# Fitting a nanobody to an oily patch with an acidic rim

Aromatic side chains favor being buried, while charged ones need water or a polar partner. This site on the plasmid maintenance system antidote protein put the two side by side, so a binder had to cover a hydrophobic surface without stranding the neighboring glutamates.

Target sequence: MYVKIGDEIAFHPGECLEEFVESCRMTPYQLASKIGMDVDYVQGLIDGSQSVTKEFAKTMADHYGFADDGQFWLNLQETFDKKVGDRDV

Starting nanobody (VHH): QVKLQESGGGLVQPGESLTLSCAVSVRLNPDVSVGWYRQAPGKQREMVASILQFGLIAYLDSVKGRFTVSRDNTKNTVKLQMNSLKPEDTAIYYCNARVRSGGGRSDYWGQGTQVTVSS

Predicted starting complex, target first:
Amino acid sequence: MYVKIGDEIAFHPGECLEEFVESCRMTPYQLASKIGMDVDYVQGLIDGSQSVTKEFAKTMADHYGFADDGQFWLNLQETFDKKVGDRDV
Amino acid sequence: QVKLQESGGGLVQPGESLTLSCAVSVRLNPDVSVGWYRQAPGKQREMVASILQFGLIAYLDSVKGRFTVSRDNTKNTVKLQMNSLKPEDTAIYYCNARVRSGGGRSDYWGQGTQVTVSS
């Protein structure tokens, strides 16, 4: 999911998560089961209705070996929130 | 049209190393995903190692710790360092690029390079 803001595009972290599960040949349901997290939360990340949490970031890092307790996911969320927060709405 | 050319495949003994290389005809911007897939006879193609959009690196569980994917934006190349090779790694290895186009992403594939690890 992404939001257009003037000349810029704000990508929700779910864009990257959707690509990740597709590349691993998983469904969001299968990912949620594998990492022990709520399926509605994981699906909400993908469709942009939920935000990355420290719990999600660390859980993904523990399962898939992402550095810094999954700070990558938190940085994507912060970037998205800043861009959406700057728009005139 | 994105073009990809793999090189570096071959026949090796178990425990040996190979480096695969892929020349990519499109500039490797952060939103271009690149990676390596493999297909053994009678099996479906599977992701081995990918550098997804914004730099997320994903590995197949069975190669994690043995394989390292990287890209060199100066040379417009993607590499797969394969260490501690096992007979189970025998497959055709394909380079992939996924490029954002309009509202979606388009996949482009190389012709593949054979990696054979003798049993």

Residues are numbered sequentially along each chain, without an antibody numbering scheme. All structures and outcomes here were computed, and none was measured.

At the start, the binder's CDR2 loop laid L52, F54, L56 and A58 across the target's F11, F20, F66, F72, W73 and L76. The binder's CDR3 arginines R98, R100 and R105 met the target's E15, E19 and E22, and its S33 and Q53 hydrogen-bonded to E19. Each mutant was built on and compared with the baseline, the best design up to that point. Every mutation named belongs to the binder.

## The aromatic patch and its edge

If L56I+R100S were introduced, binding would probably be severely compromised. L56 had nestled among the target's F20, F66, F72 and W73, while R100 had touched F11 and formed a salt bridge with E15. The mutant could not be placed reliably, so its contacts were unknown. Isoleucine branches closer to the backbone than leucine, and serine is short and uncharged; either change might have spoiled the fit.

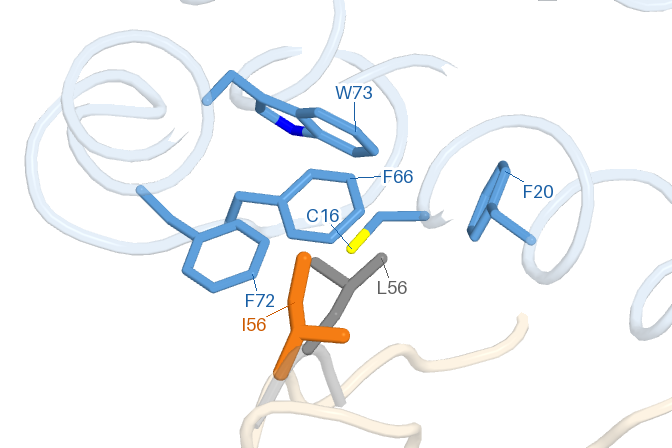
L56I beside the target's F20, F66, F72 and W73, with the old side chain gray, the new one orange and target residues blue. Only one of the repeated predictions is pictured each time, with dashes for its possible hydrogen bonds; the discussion ignores those that don't recur across predictions.

In the model, D31Y+Q53L appeared to leave the binder better at binding the target. In CDR1, Y31 reached the target's F11, where aspartate had made no lasting contact. L53 gave up glutamine's side-chain hydrogen bonds to E15 and E19, but lay against E15 and C16 and kept the backbone bond to E19. The binder's R100 also switched from E15 to E19. Added nonpolar contact plausibly outweighed the lost bonds, and both mutations entered the baseline.

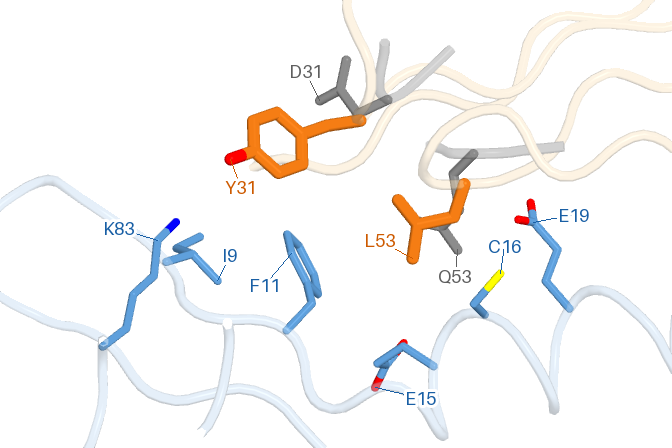
Q53L and D31Y near the target's F11, E15, C16 and E19.

## Around the target's E19

Introducing L52R+R98N gave a steep decline in predicted binding. L52 had rested against the target's E19, F20 and S23, and R98 had formed a salt bridge with E19. No dependable arrangement emerged for the mutant. Moving a positive charge from CDR3 to a position beside an aromatic ring may have cost both an ion pair and a hydrophobic contact.

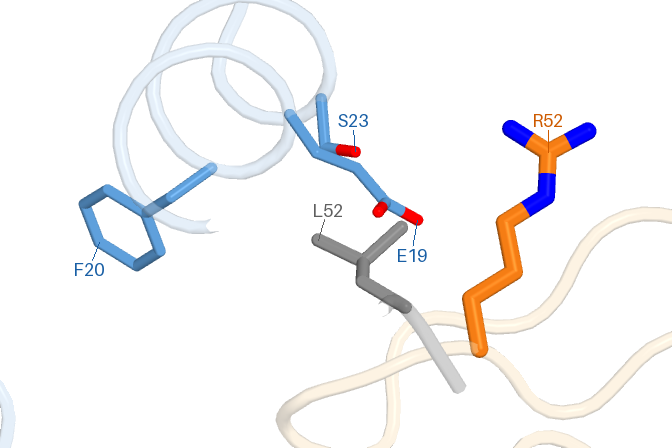
L52R beside the target's E19, F20 and S23.

For R98S+R100Q, the computed call was binding greatly weakened relative to the baseline. Both arginines had paired with the target's E19. S98 fell out of contact, while Q100 left F11 and E19 to touch and hydrogen-bond with Y2. That new partner apparently could not make up for the lost charge pairing.

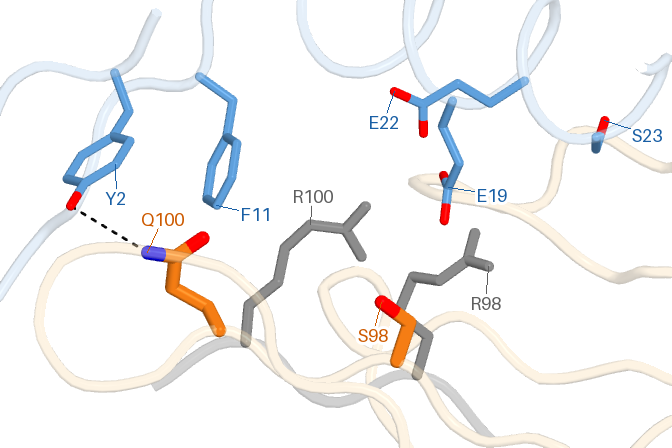
R100Q and R98S with the target's Y2, F11 and E19.

The Y31F+S33G+G103Y mutant was predicted to bind far less tightly than the baseline. F31 still lay against the target's F11, and CDR3 position 103 only grazed Y2, before and after. G33, however, lost serine's hydrogen bond to E19, and the binder's L52 slipped away from S23. The missing serine hydroxyl was a plausible cause, though it was not tested alone.

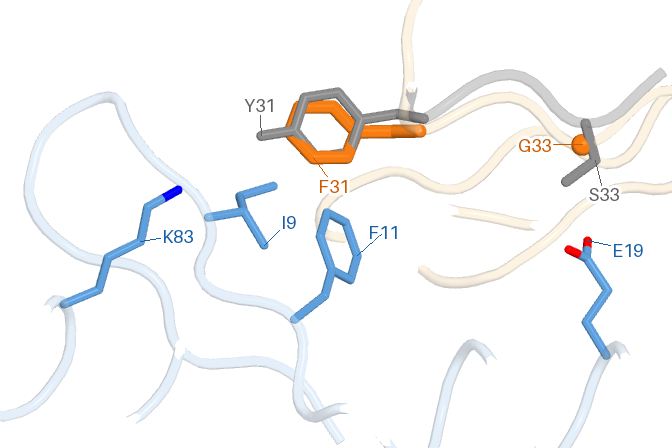
Y31F and S33G near the target's F11 and E19.

## CDR2 and the neighboring CDR3 arginines

Had L53R+F54S been adopted, binding would probably have been badly compromised. L53 had covered the target's E15 and C16, and F54 had sat among F11, F72 and L76. The model found no convincing placement for the mutant. Serine could not supply the surface of an aromatic ring, and arginine brought a charge next door, so the hydrophobic fit may have collapsed.

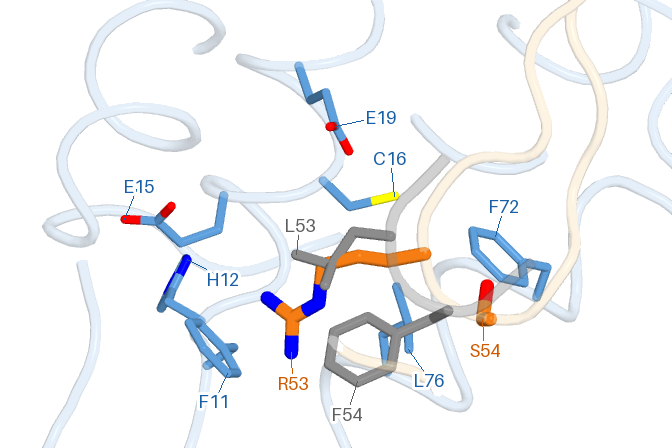
L53R and F54S, laid onto the earlier design's pose, near the target's F11, E15, C16, F72 and L76.

L52F+R98L+R105L appeared, in the model, to leave the binder much worse at binding. The leucines removed the charges that had paired R98 with the target's E19 and R105 with E22, while phenylalanine enlarged the side chain next to F20. The resulting complex was too uncertain to read. Offering nonpolar groups to an acidic rim was a likely liability.

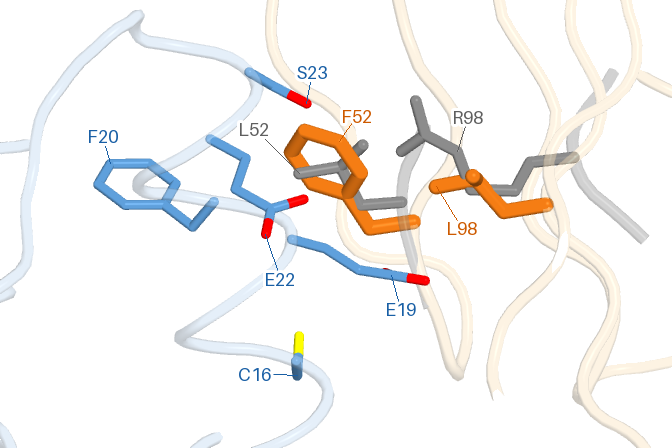
L52F and R98L beside the target's E19, F20, E22 and S23.

With F54N+R98N came a large drop in expected binding. Asparagine replaced both the ring that had met the target's F11, F72 and L76 and the arginine that had met E19. Again no trustworthy complex emerged. A small neutral amide seemed ill suited to either role, but the two effects could not be separated.

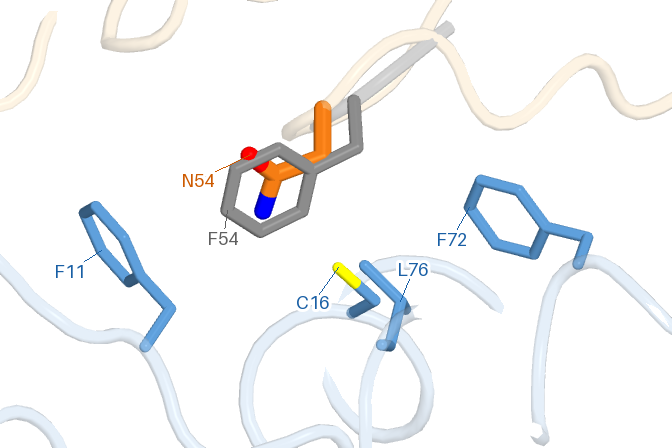
F54N facing the target's F11, C16, F72 and L76.

The prediction for L53Y+R105D was sharply weakened binding relative to the baseline. Y53 kept the backbone bond to the target's E19 but lay against that residue instead of E15 and C16. D105 lost the salt bridge to E22, as expected when acid faces acid. The binder's R98 and R100 both let go of E19, with R100 turning to E15, which suggested a disturbance across the acidic rim.

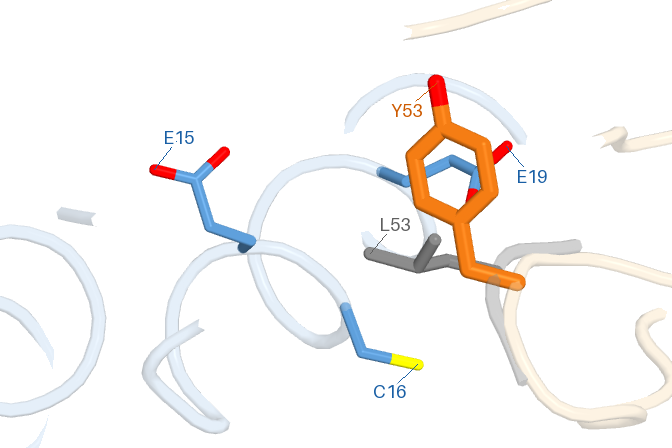
L53Y beside the target's E15, C16 and E19.

The L52F+R100K complex was modelled as less tight than the baseline's. F52 retained leucine's contacts with the target's E19, F20 and S23, but the binder's L56 lost touch with F20, perhaps displaced by the larger ring. K100 stayed against F11 and paired with E15 instead of E19. A new hydrogen bond from the binder's framework Y37 to S23 did not rescue the mutant.

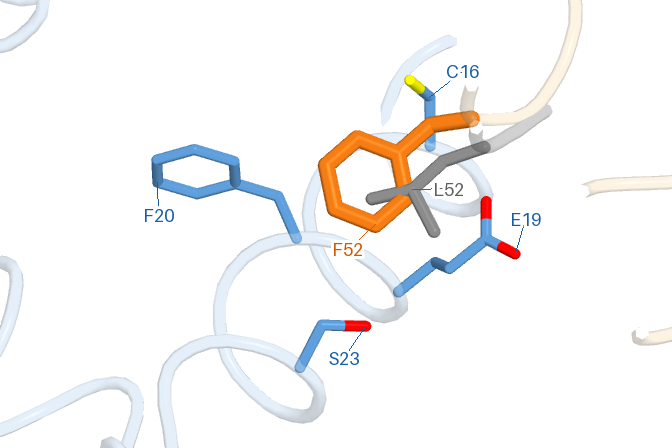
L52F next to the target's E19, F20 and S23.

If L53R+R98I+S106D were made, binding would probably be compromised. R53 lost leucine's contact with the target's C16 but formed salt bridges with E15 and E19. I98 gave up arginine's hold on E19, and CDR3 position 106 remained away from the target. New ion pairs in one loop thus did not guarantee a net gain when another loop lost its own.

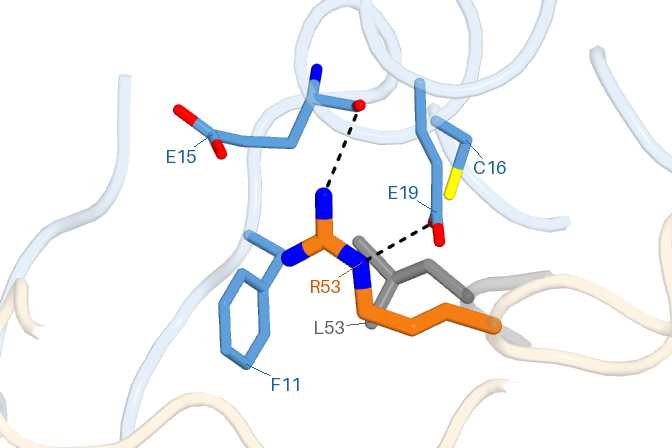
L53R near the target's E15, C16 and E19.

## The target's I9 to F11 strand and its surroundings

In the model, F54Y+I57R appeared to make the binder better at binding. Y54 preserved the ring's contacts with the target's F11, F72 and L76, added C16, and hydrogen-bonded to the backbone of F11. The binder's Y31 gained a bond to the I9 backbone, and L53 reached F11. R57, also in CDR2, only brushed F20 and F66, so tyrosine was the likelier contributor, although neither mutation was isolated. Both were carried forward.

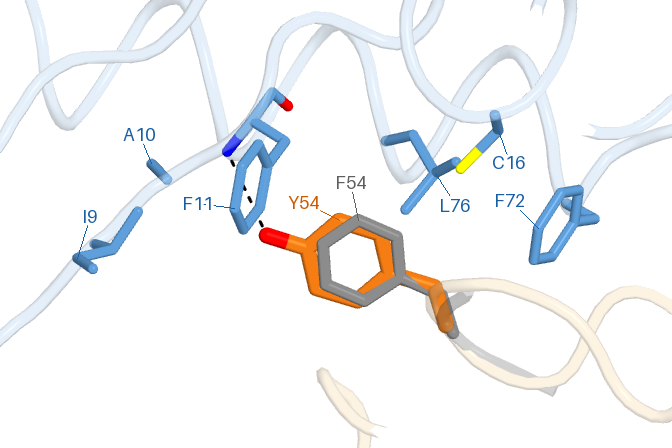
F54Y among the target's F11, C16, F72 and L76.

Introducing Y31N+R98I brought a decline in predicted binding. N31 still touched the target's F11 but no longer bonded to the I9 backbone, perhaps because it was too short. I98 merely skimmed E19, where arginine had formed a salt bridge. Either loss could have mattered.

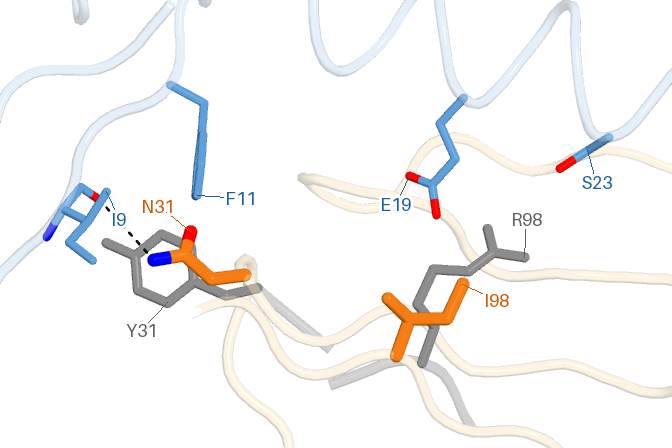
Y31N and R98I near the target's I9, F11 and E19.

For L53W+G102S, the computed verdict was binding much weaker than the baseline's. W53 kept contact with the target's F11, E15 and C16 and reached L76, while S102 in CDR3 settled against Y2. Yet the binder's Y31 lost its bond to I9, and L52 lifted off E19 and S23. Despite further new contacts elsewhere, the bulky indole may have pushed its neighbors out of place.

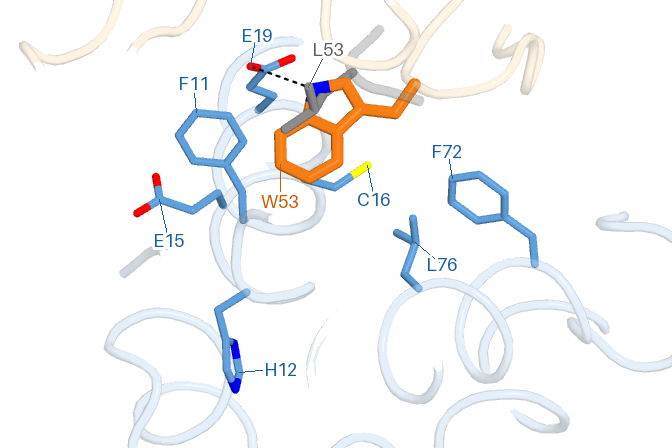
L53W with the target's F11, E15, C16, E19 and L76.

The N29S+Y31K+R100H mutant was predicted to bind more tightly than the baseline. CDR1 position 29 stayed clear of the target. K31 preserved tyrosine's contact with the target's F11 and the bond to the I9 backbone. H100 remained against F11 and met E19 through a hydrogen bond instead of a salt bridge. These similar contacts did not explain the gain. All three mutations joined the baseline.

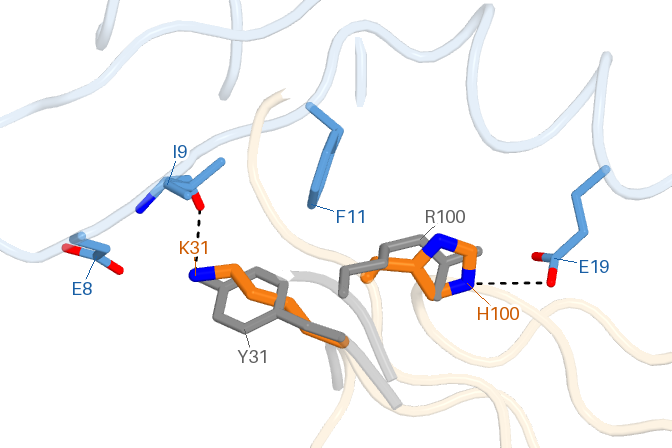
Y31K and R100H near the target's I9, F11 and E19.

Had L52R+Y54I+G102I been adopted, binding would probably have been severely impaired. The mutant put a charge where L52 had met the target's F20, removed the ring and hydroxyl that had engaged F11, and added bulk where G102 had skirted Y2, I9 and F11. Its placement was unresolved, so none of these possible causes could be singled out.

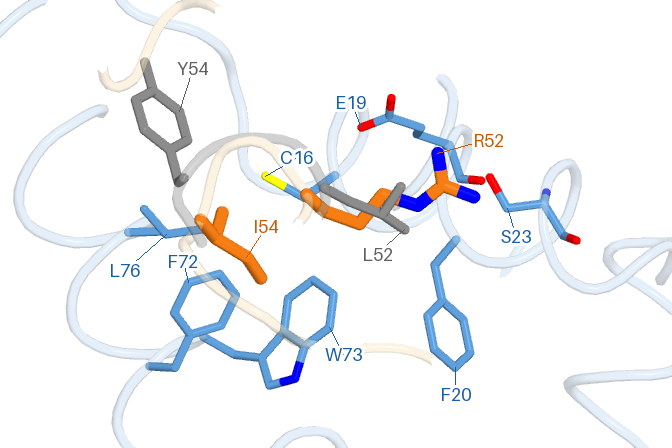
Y54I and L52R, laid onto the earlier design's pose, near the target's E19, F20, F72 and L76.

## The whole interface

The best design carried N29S+D31K+Q53L+F54Y+I57R+R100H relative to the start. It was predicted to bind far better than the starting nanobody, with a confidently modelled interface.

Final sequence: QVKLQESGGGLVQPGESLTLSCAVSVRLSPKVSVGWYRQAPGKQREMVASILLYGLRAYLDSVKGRFTVSRDNTKNTVKLQMNSLKPEDTAIYYCNARVHSGGGRSDYWGQGTQVTVSS

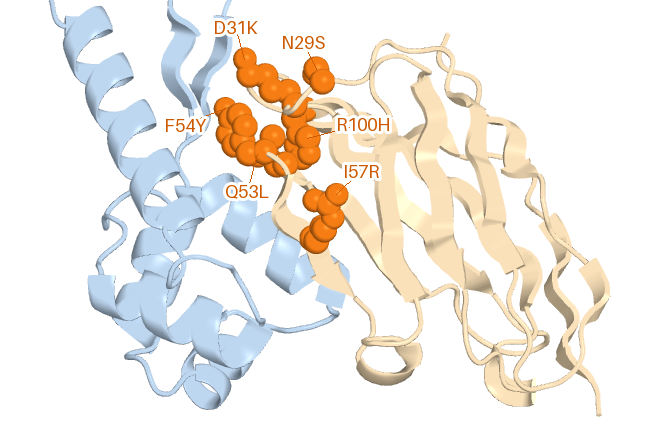
The final complex, with the target pale blue, the binder pale orange and side chains that differ from the start shown as orange spheres.

Because mutations always came in groups, preferences at single positions remained inferences. Over the target's hydrophobic patch, the predictions favored leucines at binder positions 52, 53 and 56 and an aromatic ring at 54, preferably tyrosine, which could also bond to the F11 backbone. At binder position 31, they favored a side chain long enough to lie against F11 while bonding to I9, as lysine and tyrosine did.

Along the acidic rim, the predictions favored keeping the binder's S33 and R98 for the target's E19, and R105 for E22. Position 100 did best touching both F11 and E19, with histidine in the top design. The changes to avoid were those that recurred in mutants predicted to bind worse: arginine or a large ring at 52 or 53, loss of the ring at 54, and removal of the positive charge at 98 or 105.